Mutating a minibinder against an HD domain-containing protein

The target is an HD domain-containing protein from Pseudomonadota.

Target sequence: MSNEGMLERADRIADKAHAGQVDKAGAPYISHPRRVSESVHGTAEKVVALLHDVVEDGPGWTLDRLREEGFPDAVVQAVDALTHREGEDYFDAIRRAGANPLARTVKLADLADNSDRTRLRTIGEKEEARLAKYAKATAMLQDGA

Starting binder sequence: SEEKEIKKILEKLMKVLEKLKKLAEKYKDNEKAQEIIQKQIGKYEKLIFPYYLKLAEKRDERN

This is the structural model for those sequences.
Amino acid sequence: MSNEGMLERADRIADKAHAGQVDKAGAPYISHPRRVSESVHGTAEKVVALLHDVVEDGPGWTLDRLREEGFPDAVVQAVDALTHREGEDYFDAIRRAGANPLARTVKLADLADNSDRTRLRTIGEKEEARLAKYAKATAMLQDGA
Amino acid sequence: SEEKEIKKILEKLMKVLEKLKKLAEKYKDNEKAQEIIQKQIGKYEKLIFPYYLKLAEKRDERN
Repeated sequence: MSNEGMLERADRIADKAHAGQVDKAGAPYISHPRRVSESVHGTAEKVVALLHDVVEDGPGWTLDRLREEGFPDAVVQAVDALTHREGEDYFDAIRRAGANPLARTVKLADLADNSDRTRLRTIGEKEEARLAKYAKATAMLQDGA
Repeated sequence: SEEKEIKKILEKLMKVLEKLKKLAEKYKDNEKAQEIIQKQIGKYEKLIFPYYLKLAEKRDERN
């Protein structure tokens, strides 16, 4: 599968998987993985960015199903590294993502997009705590580089 | 977990919604049937949306 074909397939899968889903502000959730993909360089990084929440939030999507679609093992492993584990401590999950170079790159971009204050309707105590958590996670990933 | 329960509910509701959308295509030339089916689609879309908002909150907690 060509780089352009892989990118198009990832976008189509993400668009379908996130259909009807919204962010906290009520905007279409698909806009988030697309922004993350646009903020990174390289085809593998862009593909992982598009797919990073597909297994987590897409009905019927699994890592095996991504393999069946023809994505390289490096891509699937990075999506796995970005997928929540039941009972896992938040910062342990950050360290796990950081141990995979492809996932680390995408997670840094993901945190940057989640930290963008211009997309927050209200910034109160709860939102400031989230922004502080994201800043700590970003520092951990940058320090481990 | 609450997120796991929300995802289970959404899966069930989305399956019904997809069946309704297929039914709408099957009866696309029947005006009476279309009216009934579209009303049901609208009902399920309204049921689904609050669950998506709750899921968005849970997603923020683990991000």

Every structure and effect on binding here is computed rather than measured, reflecting how a structure prediction model judges the interface.

1. What do K7N in the binder's first helix and Y52I and D60Y in its second do? Result: Predicted affinity falls. Neither this variant nor the start can be placed reliably on the target, so contacts offer no explanation. The start remains the reference, the design to beat.

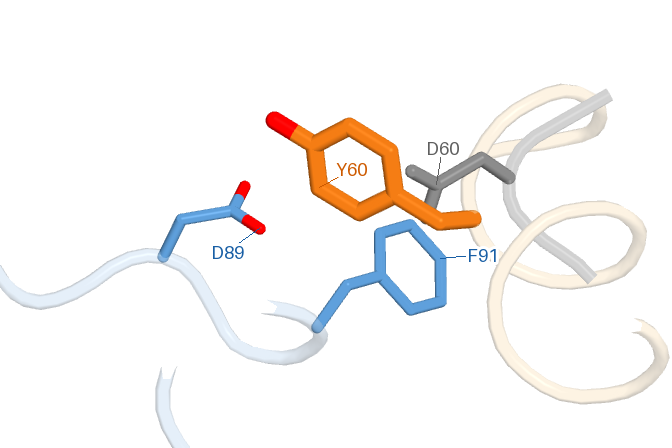
D60Y near target Asp89 and Phe91, with the old binder overlaid on the new pose; the old side chain is gray, the new one orange and target residues blue. Each close-up shows one of several predicted models, with close polar atoms joined by dashes; the text counts only contacts that most of the models share.

2. How does the binder respond to L23E in the first helix, with D60E and R62K in the second? Result: Predicted affinity is about level. The last two mutations preserve charge, and the binding position stays uncertain. None is kept.

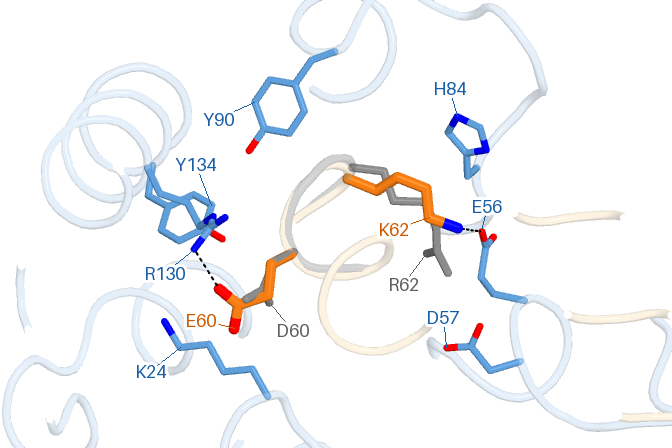
D60E and R62K, with target residues including Lys24, Glu56, Asp57 and Arg130.

3. What follows from L53I, A56P and R59S, all in the second helix? Result: The variant is predicted to bind worse. Proline may disturb the helix, but there is no dependable model of the complex to check this against.

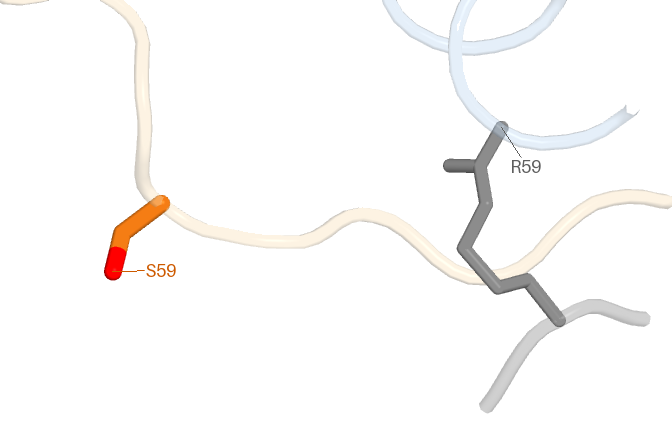
R59S, with the old binder overlaid on the new pose and no target residue near enough to draw.

4. What if that helix takes L53F, R59A and E61Q instead? Result: Predicted affinity falls. Two charges disappear, but with placement still unresolved, the loss cannot be traced to a contact.

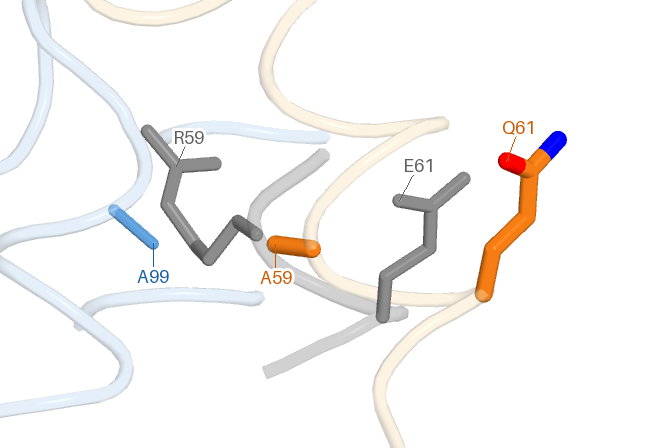
R59A and E61Q with target Ala99, the old binder overlaid on the new pose.

5. Where do E3R in the first helix and F49Y and D60N in the second lead? Result: Predicted binding is essentially unchanged. The binder still has no well-defined position, and the start stays the reference.

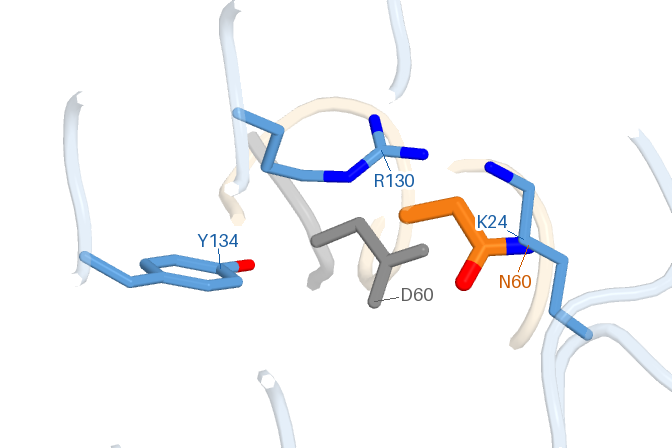
D60N with target Lys24, Arg130 and Tyr134.

6. What happens with K8M in the first helix, Y52Q in the second and N63K at the tail? Result: Predicted affinity rises sharply, and a credible complex emerges. Binder Lys63 forms salt bridges with target Asp53, Glu56 and Asp57, while its backbone hydrogen-bonds to target Tyr90. Binder Gln52 lies against target Gly20 and Val22, hydrogen-bonding to the glycine's backbone. Binder Met8 makes no lasting contact. A positive charge in an acidic pocket and an amide beside a loop backbone plausibly share the credit. This becomes the reference.

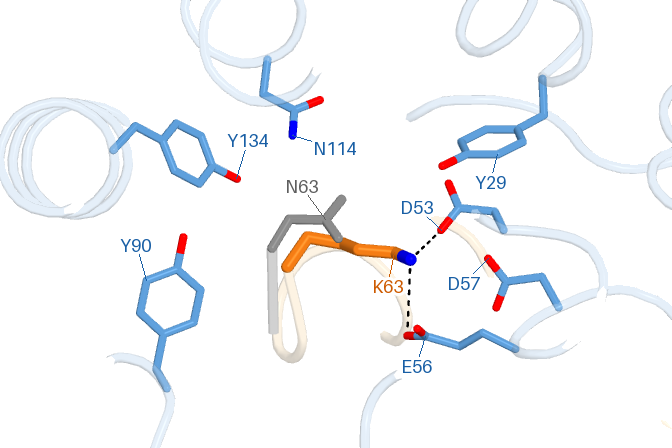
N63K with target residues including Asp53, Glu56, Asp57 and Tyr90.

7. How do Q52A, A56S and R59H affect the second helix? Result: The design is predicted to bind far worse, and its placement becomes unreliable. Alanine cannot make binder Gln52's hydrogen bond, and serine adds polarity beside target Val22. Histidine, short and mostly neutral, is unlikely to keep binder Arg59's salt bridge to target Asp57. Any of these may contribute.

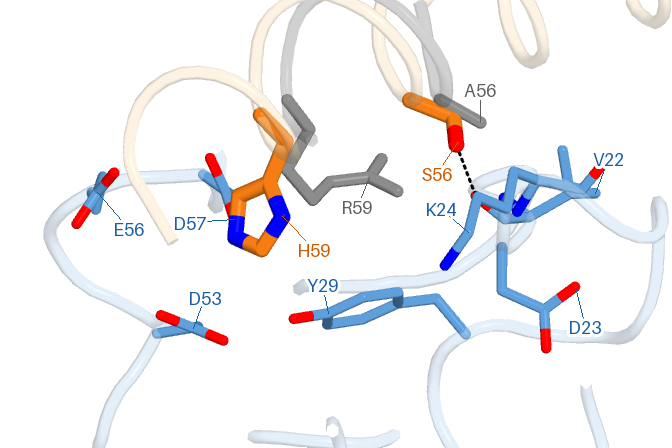
R59H and A56S with target residues including Val22, Tyr29 and Asp57.

8. What about F49M, Q52H and R62L along the same helix? Result: Predicted affinity falls steeply, leaving no trustworthy complex. In the reference, binder Phe49 touches target Gly26, and binder Arg62 pairs with target Glu56 and Asp57. Leucine cannot form those salt bridges, a likely cost, though replacing binder Gln52 may matter too.

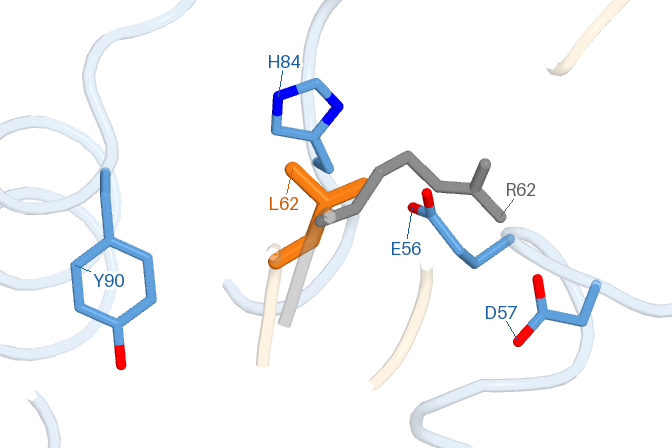
R62L with target Glu56, Asp57, His84 and Tyr90.

9. What comes of adding bulk with M14F in the first helix and L53Y and A56V in the second? Result: The variant is predicted to bind worse. Binder Phe14 settles against target Gly20, but binder Tyr53 has no stable partner and binder Val56 lacks alanine's contact with target Asp23. Packing against target Gly26 and Asp57 is also lost, suggesting that the larger side chains shift the second helix.

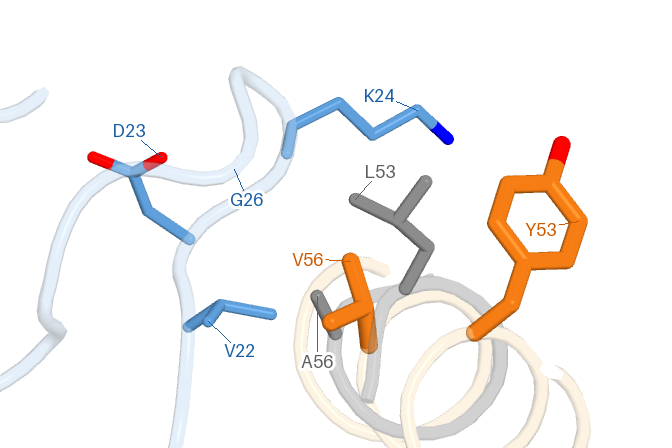
A56V and L53Y with target Val22, Asp23, Lys24 and Gly26.

10. How does L10I in the first helix fare with R59M and D60Y in the second? Result: There is a large rise in predicted affinity. Binder Met59 gives up arginine's salt bridge and hydrogen bond but still rests on target Tyr29 and Asp57. Binder Tyr60 trades a salt bridge with target Arg130 for broader packing across target Asp23, Lys24 and Tyr29. The first helix also engages: binder Ile10 meets target Gly20, and binder Lys7 and Met14 gain contacts. The added packing appears to outweigh what is lost. D60Y also featured in round 1, so any benefit probably depends on its surroundings. All three mutations enter the reference.

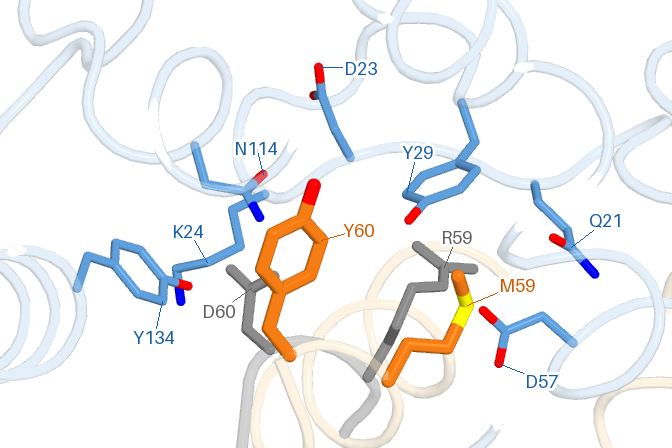
D60Y and R59M with target residues including Asp23, Lys24, Tyr29 and Asp57.

11. What is the effect of E11I in the first helix, the reversal M59R, and R62Y? Result: Predicted affinity falls a long way. Binder Tyr62 still touches target Glu56 and His84 but loses arginine's salt bridges. Binder Arg59 regains its bridge to target Asp57 and binder Ile11 meets target Pro59, yet binder Lys7, Ile10 and Met14 all lose packing. Charge at position 59 seems unable to make up for these losses.

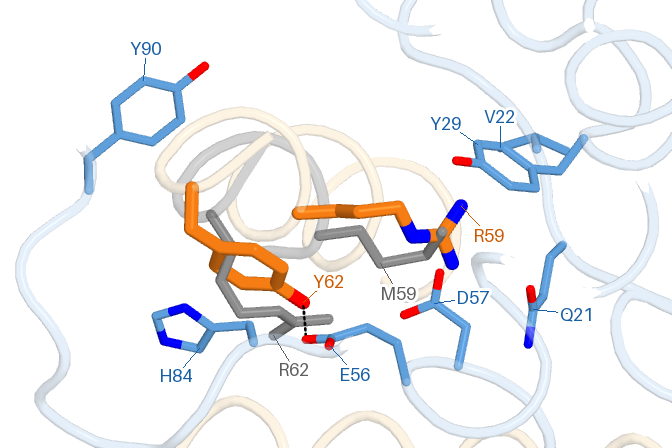
R62Y and M59R with target residues including Gln21, Glu56, Asp57 and His84.

12. What do three positive side chains, from E11R, M14K and E61R, bring? Result: The binder is predicted to bind much worse and can no longer be placed with confidence. Binder Glu11 and Glu61 only graze the target in the reference, whereas binder Met14 covers target Ala19 and Gly20. Lysine may suit that patch poorly, and binder Arg61 could repel target Lys133.

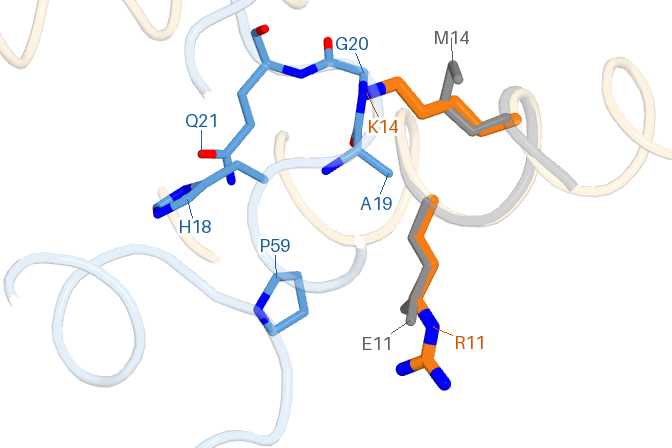
M14K and E11R near target Ala19, Gly20 and Pro59, with the variant overlaid on the earlier design's pose.

13. How do E3P and K7Q, early in the first helix, combine with A56E? Result: Predicted affinity falls, despite new contacts. Binder Pro3 removes a like charge near target Asp57. Binder Gln7 hydrogen-bonds to target Ala19 and Gln21, and binder Glu56 forms a salt bridge with target Lys24. Losing binder Lys7's hydrogen bond to the target Glu56 backbone, plus some packing at target Ala19 and Gly20, may cost more, but the contacts do not settle it.

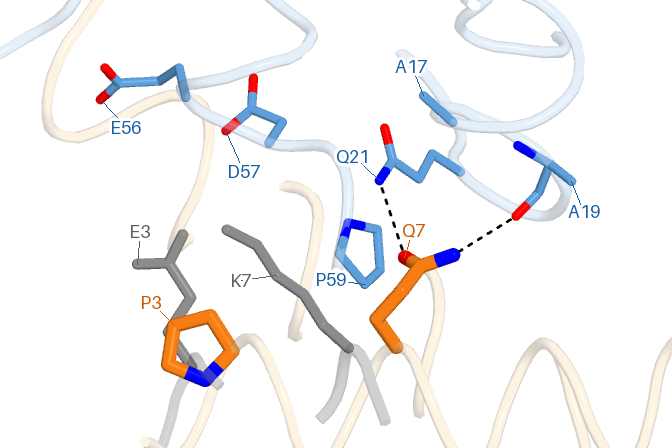
K7Q and E3P with target residues including Ala19, Gln21, Glu56 and Asp57.

14. What changes with M14V in the first helix and Y51F and L53E in the second? Result: The design is predicted to bind better and becomes the reference. The contacts do not show why. Binder Val14 keeps target Ala19 but loses Gly20, binder position 51 still has no regular partner, and binder Glu53 only brushes target Val22, as leucine does.

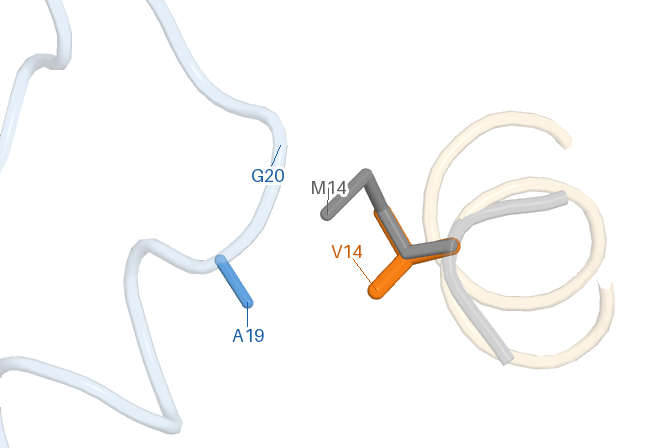
M14V with target Ala19 and Gly20.

15. Where do E11Q, A56D and R62Q take the design? Result: Predicted affinity falls sharply, and the binding position becomes unclear. In the reference, binder Glu11 rests on target Pro59 and binder Ala56 on target Val22. Placing a charge beside that valine and removing binder Arg62's salt bridges are both plausible causes.

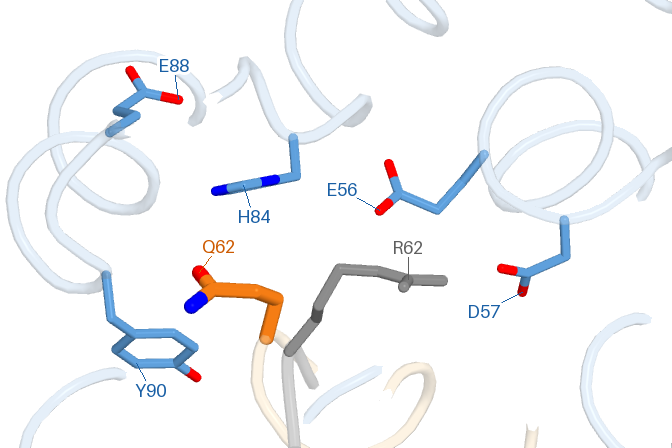
R62Q with target residues including Glu56, Asp57 and His84.

16. What about V14L, A56Y and M59I, which leave charge alone? Result: The variant is predicted to bind far worse, with no reliable placement. Tyrosine may be too large for alanine's spot beside target Val22, and branched isoleucine may not lie along target Tyr29 as flexible methionine does. Leucine's effect near target Ala19 cannot be separated out.

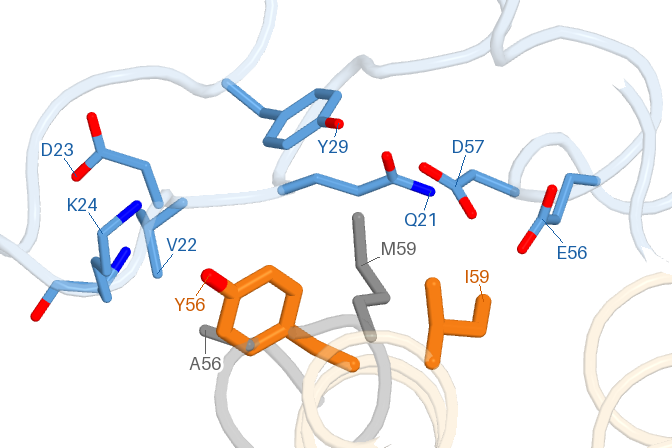
A56Y and M59I with target residues including Val22, Tyr29 and Asp57.

17. How does the second helix take E53G, L55Y and R62K? Result: A large fall in predicted affinity follows, and the complex is uncertain. Glycine may loosen the helix, and tyrosine may fit less well than binder Leu55 against target Gln21. Lysine keeps binder Arg62's charge but not its broad hydrogen-bonding tip. Round 2 includes R62K without a loss, though with no settled interface to lose.

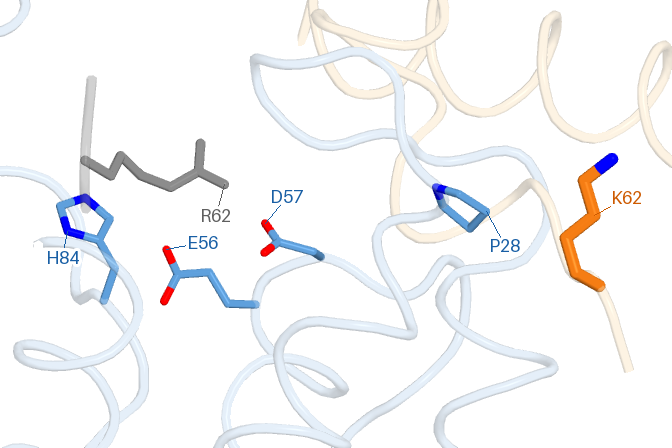
R62K near target Glu56, Asp57 and His84, with the variant overlaid on the earlier design's pose.

18. What happens when F51Y, Y60D and K63N restore three starting residues? Result: Predicted affinity falls, so the reference stands. Binder Asn63 loses lysine's salt bridges to target Asp53 and Asp57 and its hydrogen bonds to target Tyr29, Tyr90 and Tyr134, making only a backbone hydrogen bond to target Lys133. Binder Asp60 leaves target Tyr29 but pairs with target Lys24 and Arg130, perhaps cushioning the loss. Binder Tyr51 makes no consistent contact.

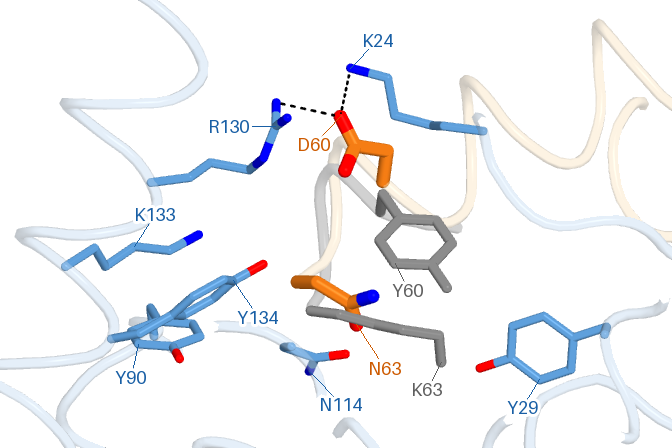
K63N and Y60D with target residues including Lys24, Tyr29, Arg130 and Lys133.

The best design overall comes from round 14 and carries K8M, L10I, M14V, Y51F, Y52Q, L53E, R59M, D60Y and N63K. It is predicted to bind far better than the start, with a confidently modelled interface.

Final binder sequence: SEEKEIKMIIEKLVKVLEKLKKLAEKYKDNEKAQEIIQKQIGKYEKLIFPFQEKLAEKMYERK

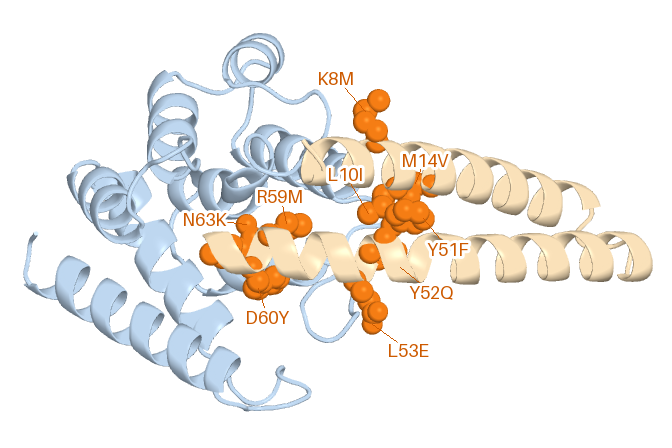
The final complex, with the target pale blue, the binder pale orange and side chains that differ from the start as orange spheres.

What does this target want from a binder? Mutations come in groups here, so individual roles are inferred. The predictions favor a positive end on the binder, with Arg62 and Lys63 facing the acidic cluster of target Asp53, Glu56 and Asp57. Next to it they favor uncharged packing, with flexible Met59 and aromatic Tyr60 of the binder against target Tyr29. Along the target loop from Ala19 to Val22, they favor a hydrogen-bonding glutamine at binder position 52, a small alanine at 56 and aliphatic side chains at 10, 14 and 55. They argue against replacing binder Arg62 once the interface has formed, putting anything larger or more polar at 56, and introducing proline or glycine into the second helix.